Interface edits in a minibinder against a DsrE/DsrF-like protein

The starting design was a 73-residue minibinder, two helices joined by a short loop, modelled against a DsrE/DsrF-like family protein from Litorivicinus lipolyticus.

Target: MVPLQAPSFTQLSNHNFDELSALLMRADDLARASNFSPVEPVTFVLHGDEINLFKRANYGVNQSLVDLAARLDAFKVIDVRVCETWLRDNQVAVTDLPPFVELVPFGPSFQAGLARSGAIPF

Starting design: EEEEEEEEEEEELLKYIKRYKELEKIFNKWKYEWLNDGDVSEKSWKKLSKLHNKAAEELRIIKKEIKKLLRKR

Predicted complex (target, then binder):
């Protein structure tokens, strides 16, 4: 198994509600099992249609996913990064997303950089 | 001796509870402003983001200190 100090990241491909929720719950389970030890957070790189799950307009149906992500981000179990290029291309303002997310210029490049630096898939 | 170590643990736990409650307030504030008013300025959004990140980092640090104290046992 990979050492606990190695960072990890998600390999998202337009994940739907159930698929992304499963990844969030897995991160939550690992954090609980480690008693919230200061392992490196799992980086969630949102760069496709999965970003729509976090939009303000969709909160009413996606509340459980968004609230879980917010909590995990606050405890540094995960880091939620959102592709600015996708937002621009899809006319989504950053204010349409929860304030806990952090922006990266181009999600696919950021994700590839994590992999090249030795981060492992989650 | 034992009493001094016990007092340190209690103080760190109280700091953790205080920061956890602050984070909860920030979380509820951004939910209220973001969802119920329907319009959040970019300036307000960035302010909420910074408050979230600061509180979260402070909570993470205090949690590590509590864990160190518990491991001494």
């Amino acid at each position: 198994m990979v050492p606990l100090q190695a960072p990890s990241f998600t390999q998202l491909s337009n994940h739907n509600f159930d698929e992304l929720s499963a990844l969030l719950m897995r991160a939550d389970d690992l954090a609980r099992a480690s008693n919230f030890s200061p392992v490196e957070p799992v980086t969630f790189v949102l760069h496709g249609d999965e970003i729509n799950l976090f939009k303000r307009a969709n909160y009413g149906v996606n509340q459980s996913l968004v609230d879980l992500a917010a909590r995990l981000d606050a405890f540094k179990v995960i880091d939620v990064r959102v592709c600015e290029t996708w937002l621009r291309d899809n006319q989504v303002a950053v204010t349409d997303l929860p304030p806990f997310v952090e922006l990266v210029p181009f999600g696919p490049s950021f994700q590839a950089g994590l992999a090249r630096s030795g981060a492992i898939p989650f | 001796e034992e009493e001094e170590e016990e007092e340190e643990e209690e103080e760190e736990l109280l700091k953790y509870i205080k920061r956890y409650k602050e984070l909860e307030k920030i979380f509820n504030k951004w939910k209220y402003e973001w969802l119920n008013d329907g319009d959040v300025s970019e300036k307000s959004w960035k302010k909420l983001s910074k408050l979230h990140n600061k509180a979260a980092e402070e909570l993470r640090i205090i949690k590590k200190e509590i864990k160190k104290l518990l491991r001494k046992r």

All structures and binding outcomes here came from a prediction model, and none was measured.

Near the binder's loop, Trp34 and Trp45 lay against the target's Val94 to Val101 stretch and hydrogen bonded to its backbone, while binder Trp30, Leu48 and Ser49 gathered around target Pro99. Further along, binder Tyr20, Phe27, Ala56 and Leu59 covered a helical patch formed by target Ala70, Ala74 and Phe75. Binder Lys31 made a salt bridge with target Asp67, and binder His52 a hydrogen bond with target Asp73. Each mutant was built on and compared with the baseline, meaning the best design up to that point.

(1) A56I/E57Y, in helix 2, was predicted to impair binding. Binder Ala56 had rested on target Ala74, and Glu57 had only grazed target Lys76. The mutant could not be placed reliably. A branched isoleucine may have been too bulky where a methyl group had fitted, but the edits were not tested separately.

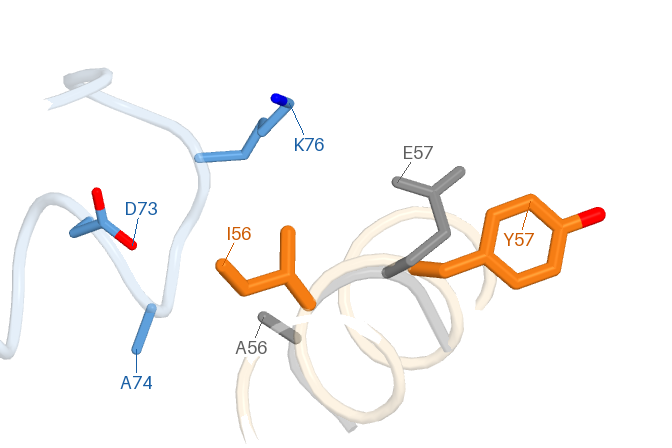
A56I/E57Y, with old side chains in gray, new ones in orange, and target Asp73, Ala74 and Lys76 in blue. Each close-up shows one of several predicted models, with close polar atoms joined by dashes; only those that persist from model to model count as bonds in the text.

(2) With S41F/S49V, computed binding went down sharply. Ser41 in the binder's loop had brushed target Thr95, while Ser49 in helix 2 had touched target Pro99 and hydrogen bonded to its backbone. Both edits replaced a small polar side chain with a hydrophobic one, and without a dependable pose the loss could not be assigned to either.

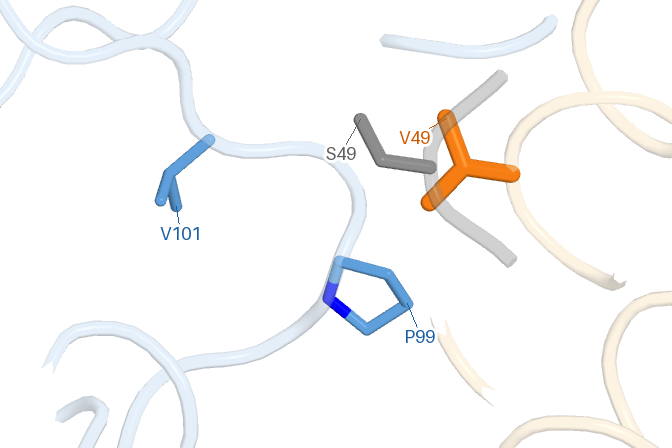
S49V beside target Pro99 and Val101.

(3) Y20R/W45R/L48E/A56L was expected to reduce affinity greatly. Binder Tyr20 had contacted target Phe75, Trp45 and Leu48 had shared target Pro99, and Ala56 had met target Ala74. No trustworthy pose emerged. Placing charges against this largely nonpolar surface was probably costly, as was perhaps the loss of the tryptophan ring.

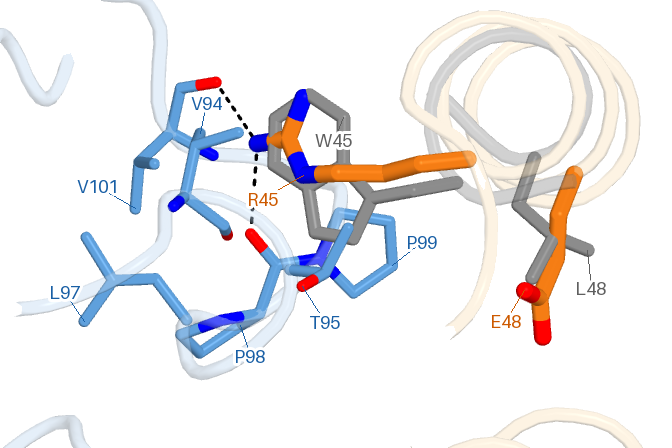
W45R/L48E with target Val94, Leu97, Pro98 and Pro99.

(4) K67N left computed binding essentially unchanged. Near the end of binder helix 2, the lysine's hydrogen bond to target Ser37 gave way to one from asparagine to the backbone of target Asn35. It looked like an even trade of polar contacts, and the starting design remained the baseline.

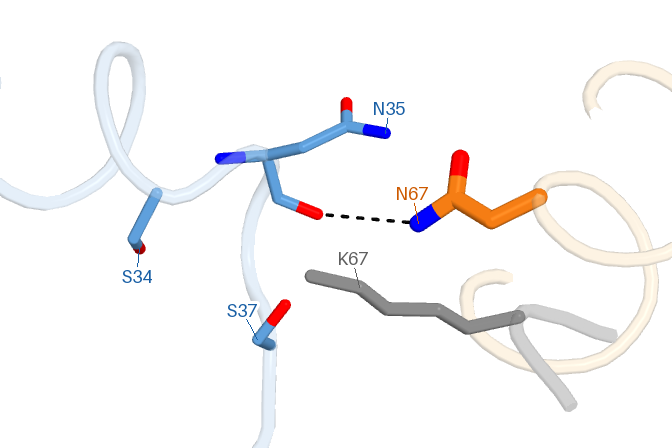
K67N near target Ser34, Asn35 and Ser37.

(5) F27R, in helix 1, was predicted to impair binding. The binder's phenylalanine had leaned on target Ala70, and the arginine mutant had no reliable placement. An alanine side chain offers nothing to a charged group, so the ring was plausibly the better partner.

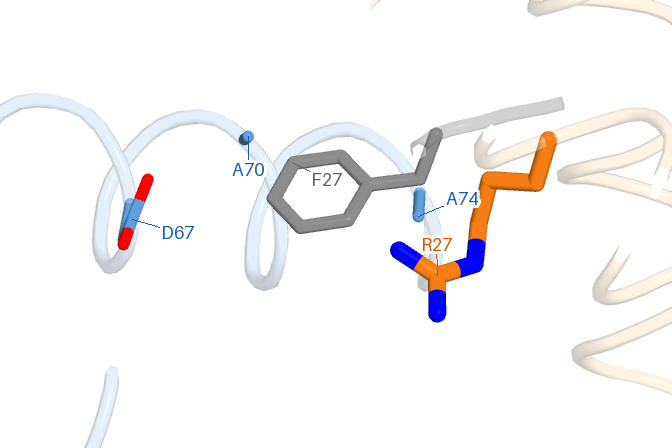
F27R with target Asp67, Ala70 and Ala74.

(6) With K63Q/K67N, computed binding went up, and this mutant became the baseline. Binder Lys63 in helix 2 had only skimmed target Phe36 and Phe75, whereas Gln63 settled against Phe36. Binder Asn67 again bonded to the backbone of target Asn35. Since K67N alone had been neutral, the gain pointed to Gln63, by itself or together with Asn67. A neutral amide may sit beside aromatic rings more comfortably than a lysine that needs to stay hydrated.

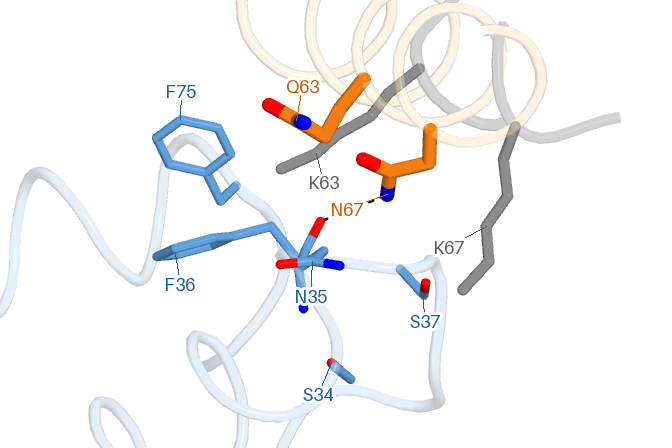
K63Q/K67N among target Asn35, Phe36, Ser37 and Phe75.

(7) F27R/V40L was expected to reduce affinity. In the new baseline, binder Phe27 lay on target Ala74, and arginine kept that contact. Leu40 in the binder's loop was as peripheral as the valine had been. Elsewhere, binder Glu42 gained target Val94 and binder Lys64 lost target Pro38. The contacts explained little, but the earlier F27R result made arginine the likelier cause.

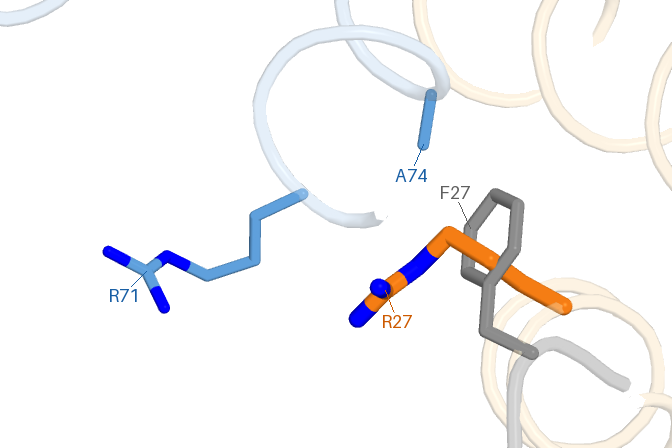
F27R next to target Arg71 and Ala74.

(8) Computed binding went down with L59I/Q63E, both in helix 2. Binder Leu59 had spanned target Ala74 and Phe75, but isoleucine reached only Phe75. Binder Glu63 lost the glutamine's packing against target Phe36 and scarcely met Phe75. Either the altered branching or a negative charge beside the rings could have loosened this region.

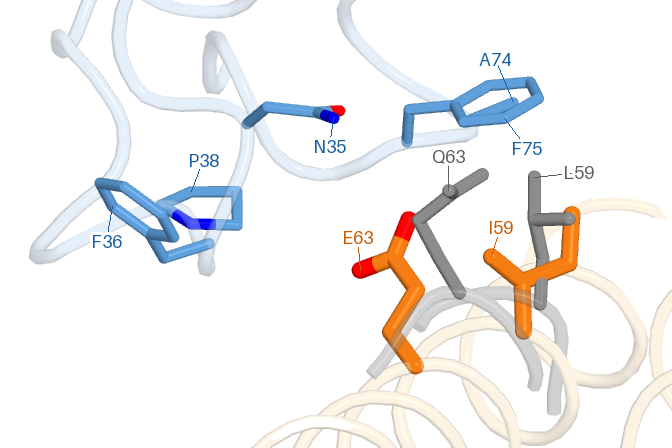
L59I/Q63E with target Phe36, Ala74 and Phe75.

(9) W45F, early in helix 2, was predicted to impair binding. Phenylalanine still covered target Val94, Thr95, Pro98 and Pro99, but it lost Val101 and the hydrogen bonds to the backbone of Val94 and Leu97. Some packing also shifted elsewhere. The site appeared to need more than an aromatic ring, since phenylalanine lacks both the reach of an indole and its NH donor.

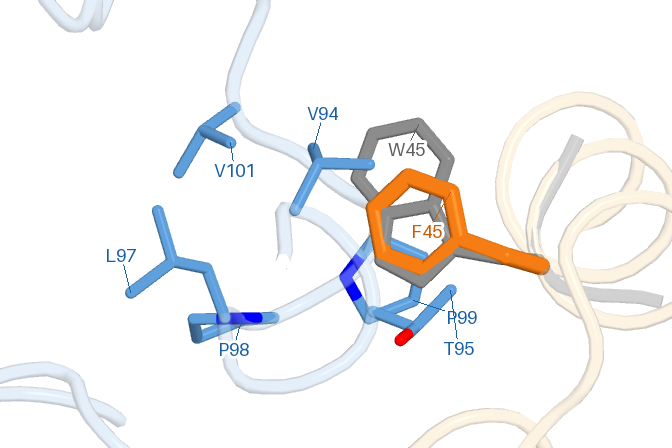
W45F against target Val94, Leu97, Pro99 and Val101.

(10) Y20L/L35A/V40L/S49V was expected to enhance affinity, and all four edits passed into the baseline. In binder helix 1, Leu20 gave up the tyrosine's contact with target Phe75, while Ala35 still touched target Tyr59. Binder Leu40 stayed marginal, and Val49 rested on target Pro99 without the serine's hydrogen bond. The new contacts arose elsewhere, including a hydrogen bond from binder Arg60 to the backbone of target Ala74 and packing of binder Trp34 on target Tyr59. The binder may have resettled, and no single edit could be credited. Valine was evidently tolerable at 49 here, which cast suspicion on S41F in mutant 2.

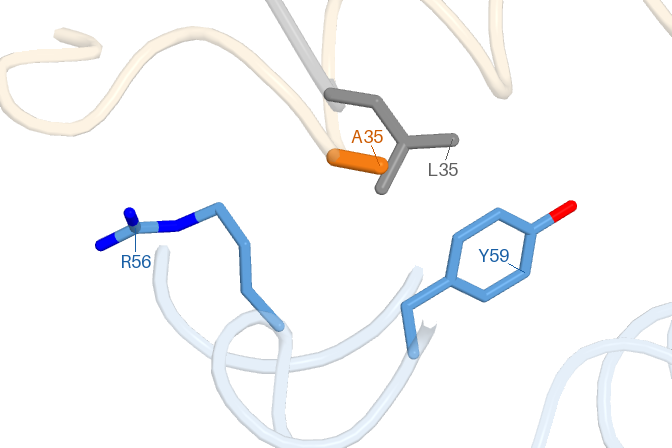
L35A beside target Arg56 and Tyr59.

(11) For L59H/R60S, computed binding went down. Binder Arg60 in helix 2 had lain along target Ala74, Phe75 and Lys76 and bonded to the Ala74 backbone, whereas serine hardly reached Lys76. Binder His59 kept target Phe75 but lost Ala74. Removing a positive charge from beside target Lys76 apparently did not make up for the thinner coverage.

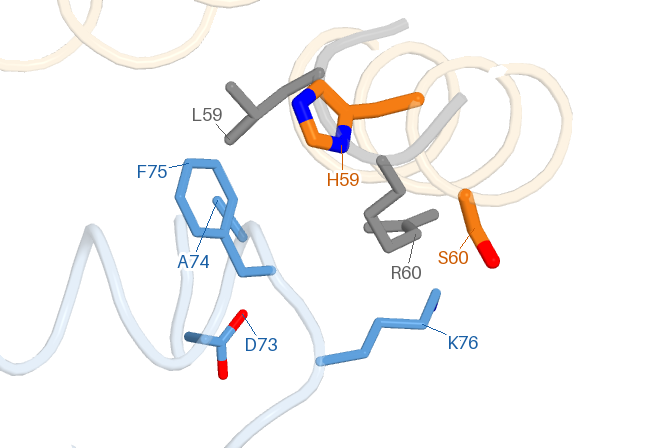
L59H/R60S with target Ala74, Phe75 and Lys76.

(12) V49T/R60M was predicted to impair binding severely, and no dependable pose was found. Threonine put a hydroxyl where binder Val49 had met target Pro99, and methionine could not supply the arginine's side-chain hydrogen bond to the backbone of target Ala74. As position 49 had already accommodated both serine and valine, R60M was the stronger suspect, though it was never tested alone.

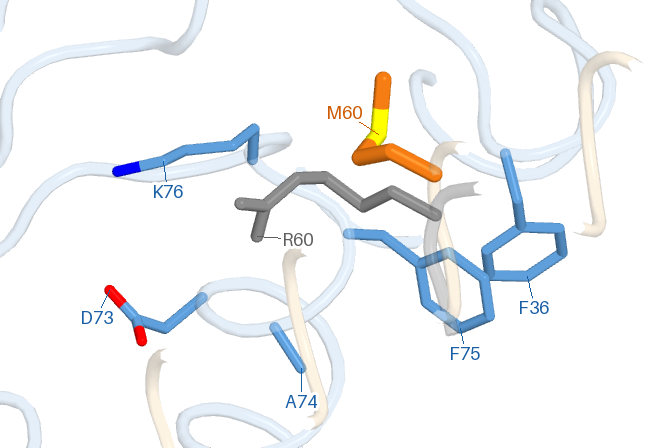
R60M overlaid on the earlier design's pose, with target Ala74, Phe75 and Lys76.

(13) D37E, in the binder's loop, made no appreciable difference to predicted affinity and was not kept. Aspartate had only grazed target Arg56, while Glu37 hydrogen bonded to it through its own backbone. Such a bond does not require a longer side chain, and the charge was the same, which may be why little changed.

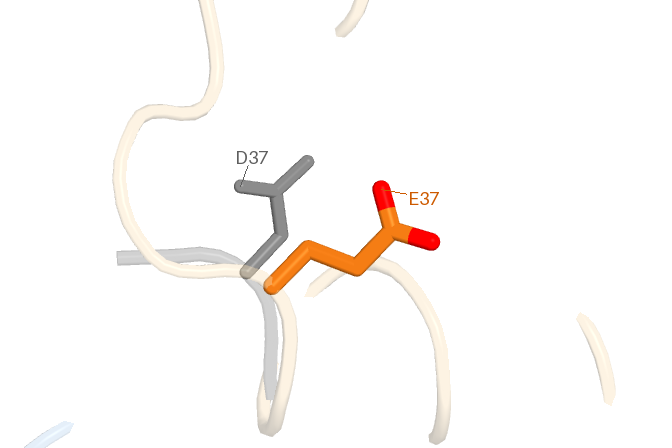
D37E, with no target residue near enough to be drawn.

(14) Computed binding went down steeply with W34V. From helix 1, binder Trp34 had stretched between target Lys55, Arg56 and Tyr59 on one side and Asp96 to Pro99 on the other, hydrogen bonding to the backbone of target Thr95 and Leu97. The valine mutant could not be positioned with confidence. A small side chain with no donor presumably could neither fill that space nor replace the polar anchoring.

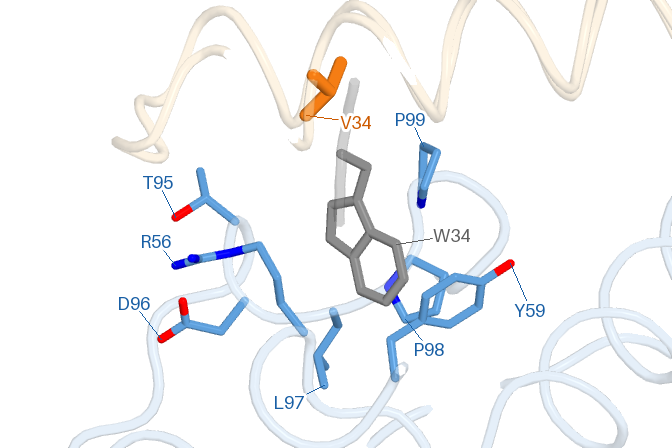
W34V overlaid on the earlier design's pose, with target Arg56, Tyr59, Thr95 and Leu97.

(15) Q63D was expected to reduce affinity. Binder Gln63 by now touched both target Phe36 and Phe75, and aspartate retained only Phe75. Binder His52 and Leu59 also came away from target Ala74, and Asn67 lost its bond to target Asn35. Taken with the lysine and glutamate versions, this suggested that position 63 preferred an uncharged side chain long enough to reach target Phe36.

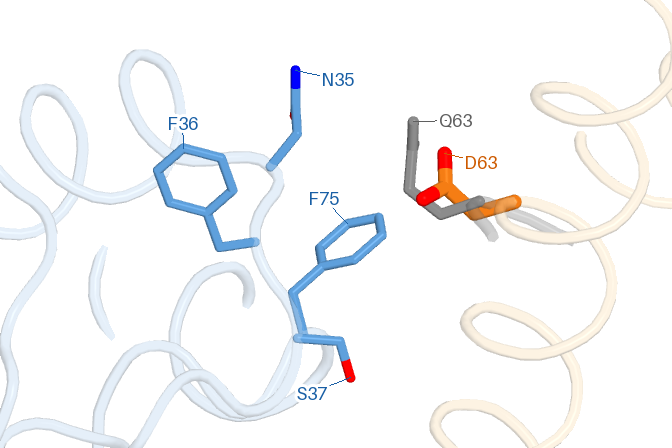
Q63D near target Asn35, Phe36 and Phe75.

(16) D37N/L59F was predicted to impair binding by a wide margin. Binder Asn37 made the same backbone bond to target Arg56 as Glu37 had in mutant 13. Binder Phe59 held target Phe75 but lost Ala74, and neighbouring Arg60 lost both its packing and its hydrogen bond there. The larger ring may have pushed helix 2 away, although a cost from removing the loop's charge could not be excluded.

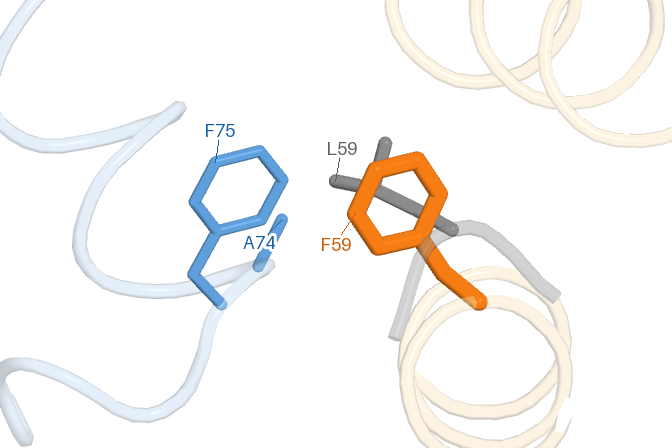
L59F against target Ala74 and Phe75.

(17) With A35L, computed binding went up, and the restored leucine joined the baseline. Both side chains touched target Tyr59, but with leucine present, binder Lys31 also packed against that tyrosine and hydrogen bonded to it. Some other packing was lost, including that of binder Trp34 on the same ring. Leucine probably covered the tyrosine better than a methyl group could, implying that mutant 10 had advanced in spite of L35A.

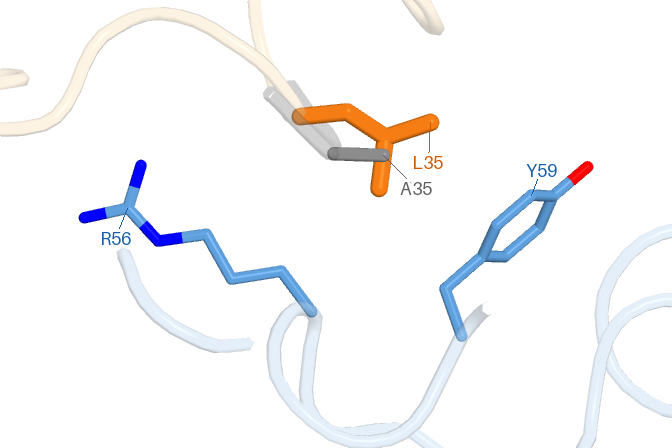
A35L beside target Arg56 and Tyr59.

(18) L35A/W45F/H52N/A56S was expected to reduce affinity. Binder Ala35 still met target Tyr59, but Lys31 no longer did, and Phe45 again lacked the bonds to the target backbone. Binder Asn52 kept target Phe100 while losing Asp73 and Ala74, and binder Ser56 added a hydrogen bond to the Ala74 backbone. Ala35 and Phe45 had each fared worse in single comparisons, so the effect of the other two edits remained unclear.

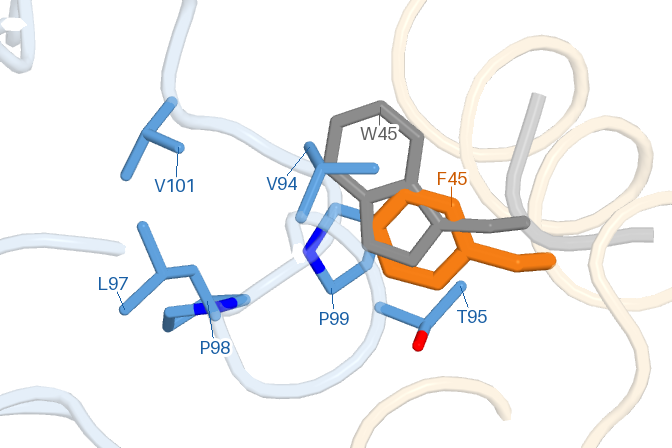
W45F with target Val94, Thr95, Leu97 and Val101.

(19) Computed binding went down with E22R/W45F. Position 22 in binder helix 1 had no lasting contact with the target as either residue. Binder Phe45 once more lost target Val101 and the backbone bonds to Val94 and Leu97, and binder Glu42 slipped off Val94. The resemblance to mutant 9 made W45F the probable cause.

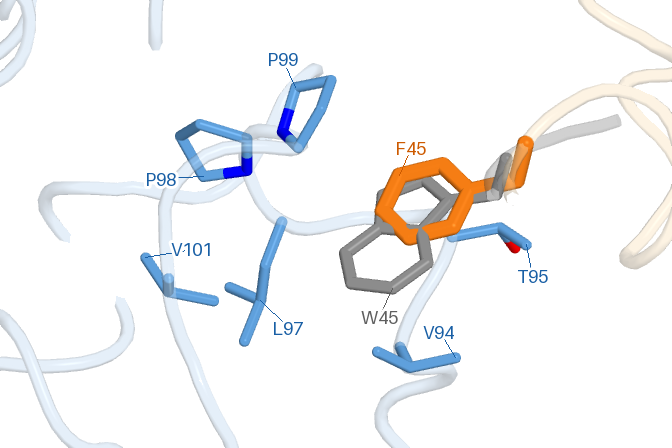
W45F facing target Val94, Leu97, Pro98 and Pro99.

The best design overall was mutant 17, which differed from the start by Y20L/V40L/S49V/K63Q/K67N. Its predicted binding was far better than that of the starting design, and its interface was modelled with confidence.

Final design: EEEEEEEEEEEELLKYIKRLKELEKIFNKWKYEWLNDGDLSEKSWKKLVKLHNKAAEELRIIQKEINKLLRKR

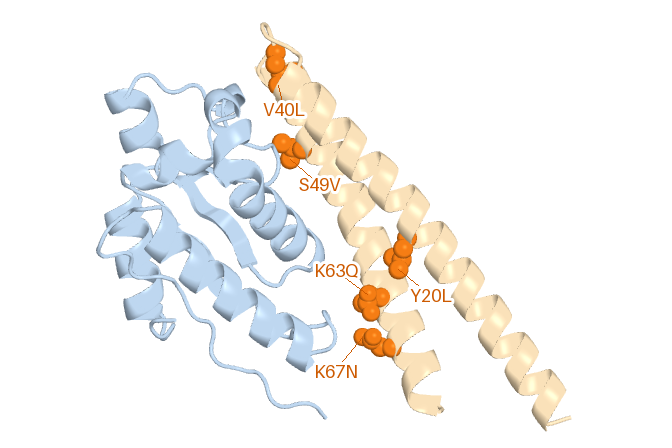
The whole final complex, with the target in pale blue, the binder in pale orange and side chains that differ from the start as orange spheres.

Against this target, the predictions favored tryptophan at binder positions 34 and 45, where it combined broad packing around target Pro98 and Pro99 with hydrogen bonds to the nearby backbone. Binder Trp30, Leu48 and a small residue at 49 completed that cluster, though none was varied alone. Over target Tyr59, leucine at binder position 35 was preferred to alanine.

Around target Ala74 and Phe75, the favored binder had Phe27, His52, Ala56, Leu59 and Arg60, giving close nonpolar packing with hydrogen bonds from the histidine and arginine. Apart from Phe27, the evidence for these came from combined edits. Neutral glutamine at binder position 63 suited target Phe36, while positions 37 and 67 tolerated the polar swaps tested singly.

The predictions argued against shrinking either anchoring tryptophan and against charged side chains at binder positions 27 and 63. Less directly, they also disfavored adding bulk at 56, reshaping Leu59 or replacing Arg60.